The target was the POTRA domain of chloroplastic outer envelope protein 80 from Arabidopsis thaliana.

Target sequence: AEVNNISIRFLDRKTGEPTKGKTSPETILRQLTTKKGQVYSMLQGKRDVDTVLAMGIMEDVSIIPQPAGDSGKVDLIMNCVER

Starting antibody Fv, numbered sequentially along each chain: VH: EVQLVQSGAEVKKPGESLKISCKGSGYTFKYFSIGWVRQMPGKGLEWMGIILLENSRTRYSPSFQGQVTISADKSITTAYLQWSSLKASDTAMYYCARYGPGPGFTYDYWGQGTLVTVSS VL: DIVMTQTPLSSPVTLGQPASISCRSSQSLEISSLSSALSWLQQRPGQPPRLLIYKASNRASGVPDRFSGSGAGTDFTLKISRVEAEDVGVYYCMQDLWLVATFGGGTKVEIK

A model of the two together, with the target as the first chain:
Amino acid sequence: AEVNNISIRFLDRKTGEPTKGKTSPETILRQLTTKKGQVYSMLQGKRDVDTVLAMGIMEDVSIIPQPAGDSGKVDLIMNCVER
Amino acid sequence: EVQLVQSGAEVKKPGESLKISCKGSGYTFKYFSIGWVRQMPGKGLEWMGIILLENSRTRYSPSFQGQVTISADKSITTAYLQWSSLKASDTAMYYCARYGPGPGFTYDYWGQGTLVTVSS
Amino acid sequence: DIVMTQTPLSSPVTLGQPASISCRSSQSLEISSLSSALSWLQQRPGQPPRLLIYKASNRASGVPDRFSGSGAGTDFTLKISRVEAEDVGVYYCMQDLWLVATFGGGTKVEIK
């Protein structure tokens, strides 16, 4: 599926609920090889998760794909738990 | 404390409609998703589908696409599983489970189940 | 569709002895080089499923340390180091890599 949007979400360590992060989302987004308009690749997503983990400021990182409405595209949410 | 409380057992006849509910509490409902799982008598677990509460989008297992409707009312923190016309083969236990952000990104809390019996 | 194959179907175990349950996926479940989208659920008789293990090897809150998970990619194992009476039930592996979940067929653990 084609990537419609990529967003960064910071999560509370205990509850898993969204929280205000200390890291700028742009700092994380510029590390990613996955781009809007590309066909989403699981391998590329895995590499992007590893790249963000390698920054050394995250306890946990995951990508969750979601349907982008009826478009046949996917929205990607990168969930980050900061150290 | 996170809880998912499901509506009570149902006894129905083929052809009748049914809507069962799953009420979440102890967390911010809209940030998580609710999935539905069927367990036929004496059988294993089958994933039916999920509703993403942030945007109300749904995704269904191919086996259940067109067979059921998953919906939610965020104002009362409740998700629903609905049939327009029940069949005897719909007799099963139905579970809701919370999916979403949190450790593991998996189904971490499960409802107690709703037994649906469909017989003539 | 990702197919989850679970063995054995039944695991009768003497109280206090170990049990080992295997799960194989038809596709890699890796989400990073260090984690996989594989969970283990316990269903005691008459009860709903309960999360035991997430990301292949992490115990959920309140789960005794006699439960351990291991594996990566396509091959995963749940071990119970010393089976207790309360461990009787059916155990399921579950993948949820792409928001869509699939379950293994279940393994019944019972005391012989």

All structures and effects described here came from computational prediction, and real binding may differ.

The first mutant, heavy T28Y with light L99F, was predicted to destabilize the complex severely. In the starting design, heavy T28 hydrogen-bonded to target E17 through both backbone and side chain, while light L99 lay at the fringe of target P65 and P67. The mutant could not be placed reliably on the target. Loss of the short threonine hydroxyl or crowding by either new ring may have been responsible, and the starting design remained the parent.

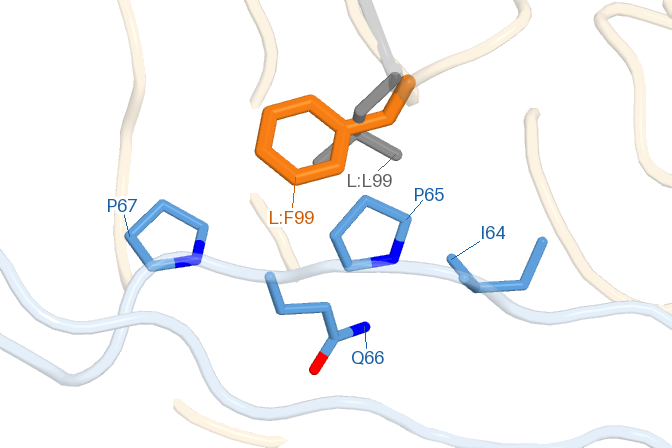
Light L99F is shown beside target I64, P65, Q66 and P67, with the old side chain gray, the new one orange and target residues blue. Here and below, any dashes link polar atoms that lie close in one sampled model; the text goes by what most predictions agree on, which may be fewer bonds.

Heavy G102S was computed to be about neutral. The glycine, in CDR-H3, had grazed target L11 and G16, and serine made similarly faint contact with target D12, R13 and G16. Its hydroxyl found no hydrogen-bond partner on the target, and heavy F105 lost its packing against target I64. The change was not kept.

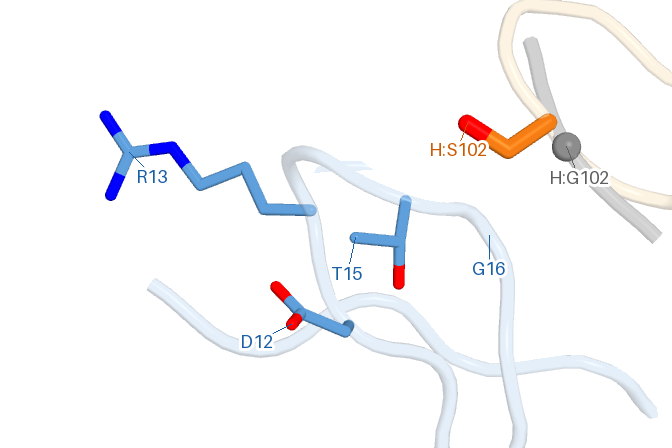
Heavy G102S is shown with target D12, R13, T15 and G16.

Light S32T/L97I was inferior to the parent by the score and was set aside. Light S32 had rested against target V49 and light L97 against target M42, both helical residues. Each change introduced a branch close to the backbone, which can be awkward in a snug site, but the modelled pose was too uncertain to test that explanation.

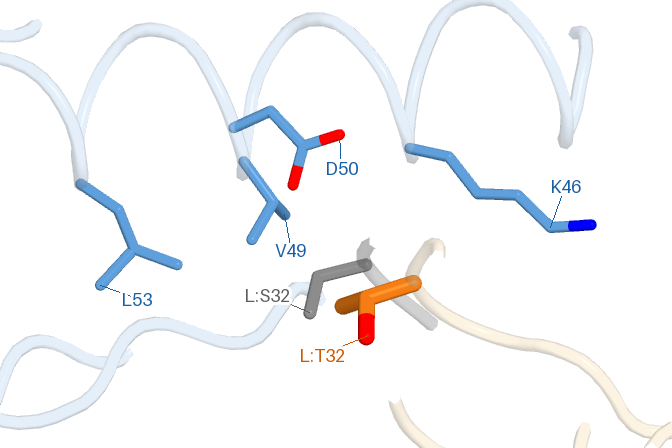
Light S32T is shown near target K46, V49, D50 and L53.

Pairing heavy F105P with light E30V was computed to be highly unfavorable. The ring of heavy F105 had lain across target L11, S62, I64 and N79 on the strands, and light E30 had formed a salt bridge with target K46. No dependable pose emerged. Proline cannot cover the same area and valine has no charge, so either change could have contributed.

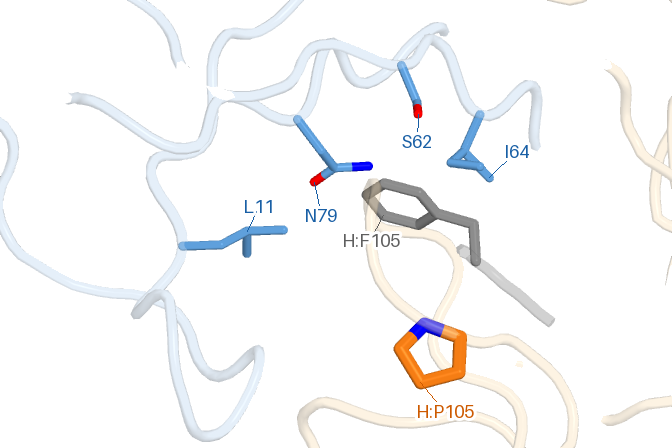
Heavy F105P, laid onto the parent's pose, is shown with target L11, S62, I64 and N79.

Heavy P101N with light L97V was predicted to stabilize the complex and became the parent. Heavy P101 had only packed against target L11. Asparagine kept that contact, reached target G16 and hydrogen-bonded to its backbone, a natural role for an amide beside a loop. Light V97 met target M42 as leucine had. Elsewhere, heavy N55 and R57 gained hydrogen bonds to target Q66 and the P67 backbone, respectively, although packing on target G69 and I64 was lost. The new polar contacts plausibly helped, but neither change was tested alone.

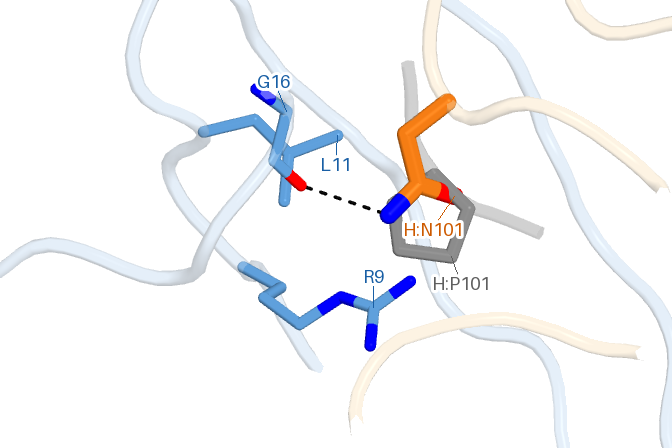
Heavy P101N is shown with target R9, L11 and G16.

The mutant combining heavy L52Y and light S33K was superior by the score, and both changes were carried forward. Tyrosine took over the leucine's packing against target Q66. Light K33 gave up the serine's side-chain hydrogen bond to target D50, but kept the backbone bond and lay against that residue. A positive charge near the aspartate may have suited the site, though no salt bridge appeared, and the contacts did not clearly explain the gain.

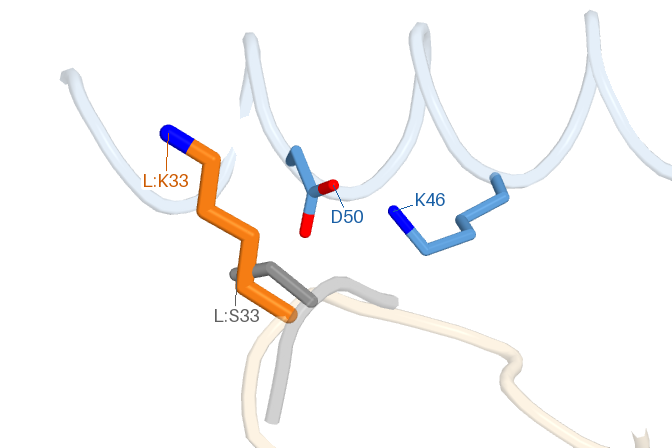
Light S33K is shown beside target K46 and D50.

Light I31Q/S32V was far inferior by the score. In the parent, these CDR-L1 residues only skimmed the target helix around K46 and V49. Afterward, light Q31 brushed target K46, light V32 had no persistent contact, and neighboring light K33 lost both its backbone bond and its packing with target D50. This suggested that the original pair helped to position the loop, and both were retained.

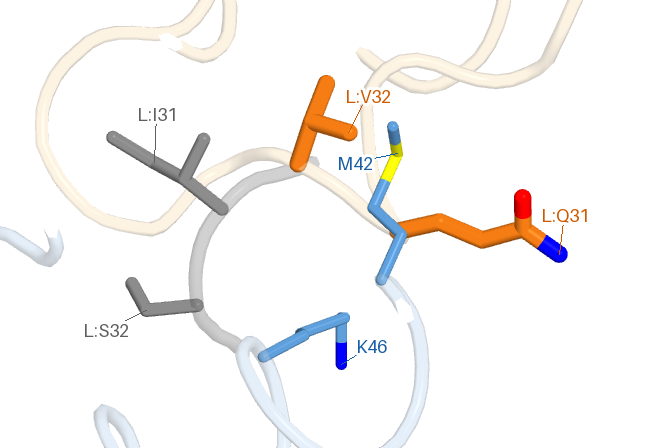
Light I31Q/S32V is shown with target M42 and K46, with the parent laid onto the new pose.

Heavy G102I/P103G was computed to be favorable and supplied the next parent. Neither original residue had a lasting target contact in the parent. Heavy I102 now nestled among target L11, R13, G16 and V81, while heavy G103 just reached target D60. Heavy N101 gained a hydrogen bond to target R9, whereas heavy F105 withdrew from target L11, S62 and N79. Isoleucine appeared to fill a partly nonpolar patch that serine had been too small and polar to use, though removing the proline may also have let the loop settle there.

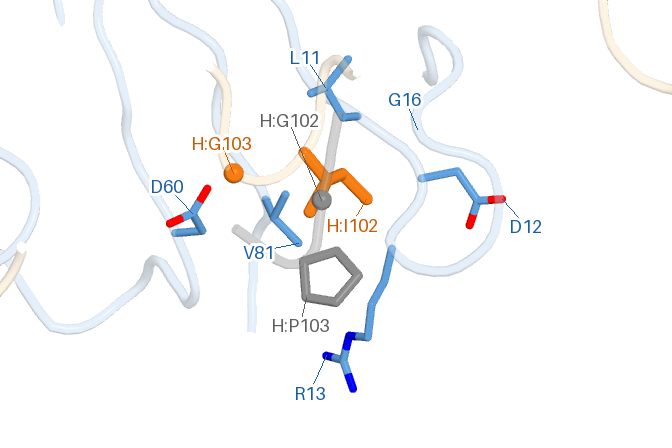
Heavy G102I/P103G is shown with target L11, D12, R13, G16, D60 and V81.

Heavy N101Q together with light S32N was predicted to destabilize the complex. Heavy N101 had packed against target L11 and hydrogen-bonded to target R9 and the G16 backbone. Glutamine, with the same amide one methylene farther out, held none of these contacts, which pointed to a strict requirement for length. Light N32 gained packing against target V49 and L53, and light E30 recovered its salt bridge with target K46, but these apparently did not compensate. The parent was kept.

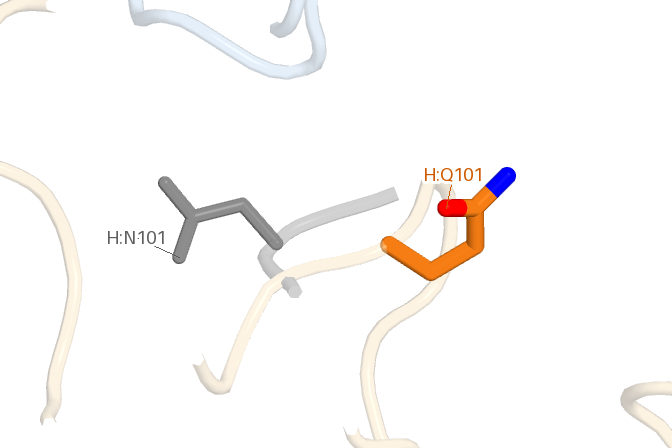
Heavy N101Q is shown with the parent laid onto the new pose and no target residue near enough to draw.

The single change heavy G100A was superior by the score and was adopted. Neither glycine nor alanine made steady contact with the target, but adjacent heavy N101 gained a backbone hydrogen bond to target N79. Because alanine permits fewer backbone conformations than glycine, it probably acted indirectly, biasing CDR-H3 toward a shape that fitted the strands.

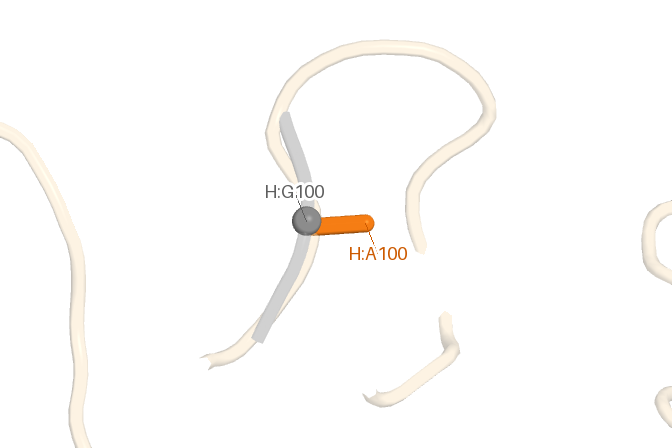
Heavy G100A is shown with no target residue close enough to draw.

Heavy G103N with light V97M was roughly level with the parent by the score and was not taken forward. Heavy G103 had by now formed a backbone hydrogen bond to target D60, which asparagine lost, and heavy N101 parted from target R9, L11 and N79. Light M97 still packed against target M42. New contacts, from heavy Y99 and F105 to target I64 and S62 and a salt bridge from light E30 to target K46, may have offset the losses.

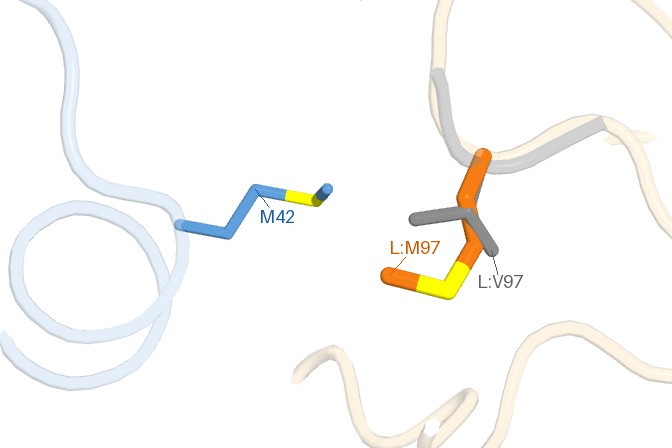
Light V97M is shown against target M42.

Heavy Y27L with light L99W was computed to be strongly unfavorable. Heavy Y27 had made only glancing contact with target E17, whereas light L99 now fitted against target P65, Q66 and P67. The mutant gave no trustworthy pose. As with phenylalanine earlier, an aromatic ring at light 99 may have been too bulky, but each had come with a CDR-H1 change that could equally have been the cause.

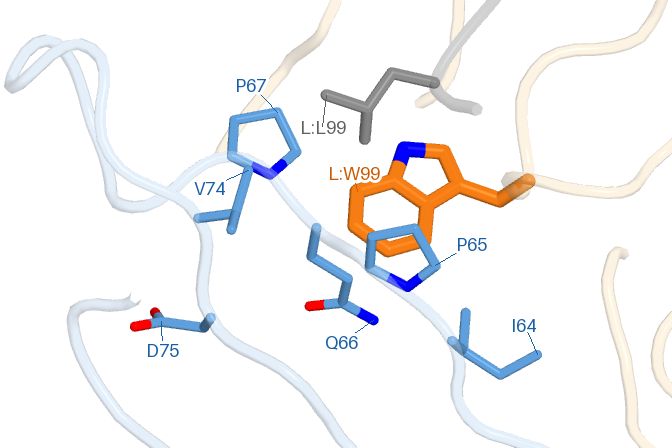
Light L99W, laid onto the parent's pose, is shown with target I64 to P67, V74 and D75.

Combining heavy Y52Q with light K55N was predicted to destabilize the complex greatly. Heavy Y52 had covered target Q66 and P67; glutamine stayed on Q66 and added a hydrogen bond to it, but left P67. Neutral light N55 could not replace the lysine's salt bridge with target D60, and heavy N101 lost its hydrogen bonds to target R9, G16 and N79. The cost seemed to extend beyond the changed sites, and the parent stood.

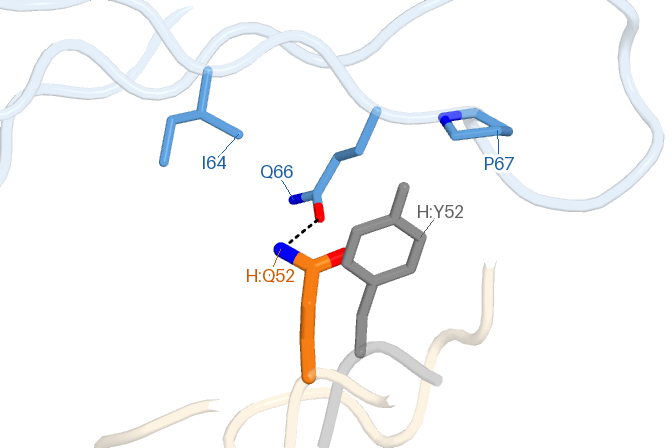
Heavy Y52Q is shown with target I64, Q66 and P67.

Heavy Y27A alone was far inferior by the score. The tyrosine had scarcely reached target E17, yet without it the antibody had no well-defined placement on the target. Direct contacts did not explain so large an effect. The ring more likely supported CDR-H1 from within, an inference consistent with the earlier mutant carrying leucine here.

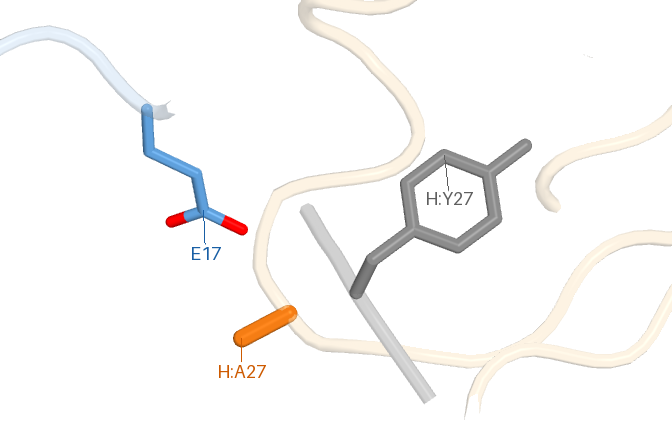
Heavy Y27A, laid onto the parent's pose, is shown with target E17.

Heavy N101D/G104I was computed to be very unfavorable. Aspartate formed a salt bridge with target R9, packed against I64 and hydrogen-bonded to N79, but abandoned the asparagine's contacts with target L11 and G16. Heavy G104 had lightly touched target I64, while isoleucine there found no steady partner, and heavy Y52 and R57 lost packing on target P67 and A68. A carboxylate cannot donate a hydrogen bond as an amide does, and isoleucine may have distorted a turn that needed glycine. The two effects could not be separated.

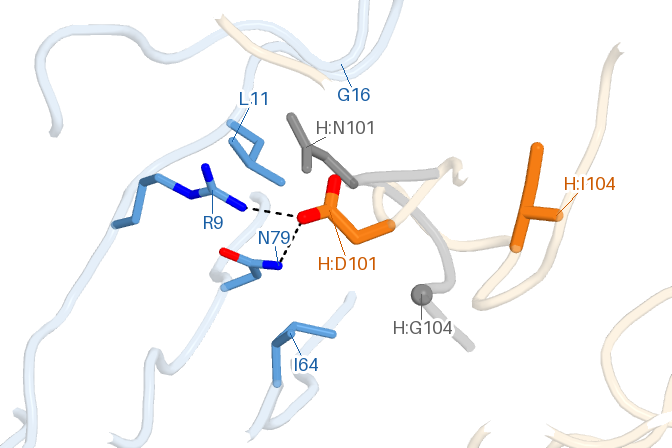
Heavy N101D/G104I is shown with target R9, L11, G16, I64 and N79.

The best design was therefore the parent established by heavy G100A, carrying heavy L52Y/G100A/P101N/G102I/P103G and light S33K/L97V. It was far superior to the starting design by the score, and its interface was predicted with confidence.

Final sequence: VH: EVQLVQSGAEVKKPGESLKISCKGSGYTFKYFSIGWVRQMPGKGLEWMGIIYLENSRTRYSPSFQGQVTISADKSITTAYLQWSSLKASDTAMYYCARYANIGGFTYDYWGQGTLVTVSS VL: DIVMTQTPLSSPVTLGQPASISCRSSQSLEISKLSSALSWLQQRPGQPPRLLIYKASNRASGVPDRFSGSGAGTDFTLKISRVEAEDVGVYYCMQDVWLVATFGGGTKVEIK

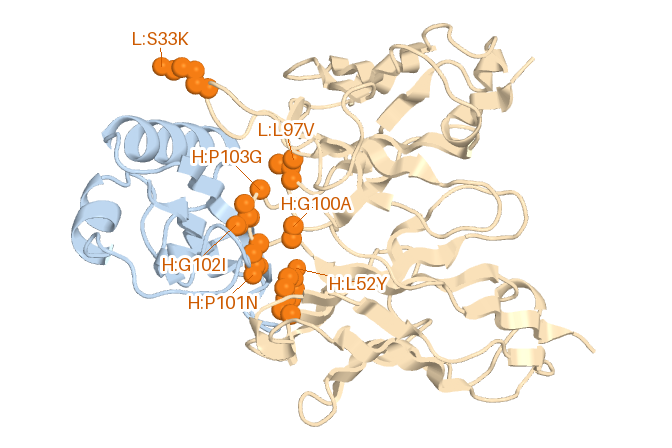
The whole final complex is shown with the target pale blue, the antibody pale orange and the side chains that differ from the start as orange spheres.

For this target, the predictions favored a CDR-H3 shaped to the strands and the adjoining loop. That meant alanine at heavy 100, a short neutral amide at heavy 101 for target R9, L11, G16 and N79, and a branched hydrophobe at heavy 102 for target L11 and V81. Glycines followed at heavy 103 and 104, with an aromatic ring at heavy 105 against target I64. Of the adopted changes, only the alanine was shown to help by itself.

Around this center, the favored design covered target P65 to P67 with heavy Y52 and light W98 and L99, and met target M42 with a nonpolar residue at light 97. Heavy T28 and the light K33 backbone hydrogen-bonded to target E17 and D50, respectively. Complementary charges paired heavy E54 with target R9, heavy R57 with target D75, and light K55 with target D60.

The predictions argued most directly against stripping the ring from heavy Y27. On the weaker evidence of paired changes, they also disfavored aromatics at light 99, replacement of light S32, a longer or acidic side chain at heavy 101, and loss of heavy T28, heavy F105 or light K55. A new salt bridge or hydrogen bond brought no predicted gain when the existing bonds of heavy N101 were disrupted along with it.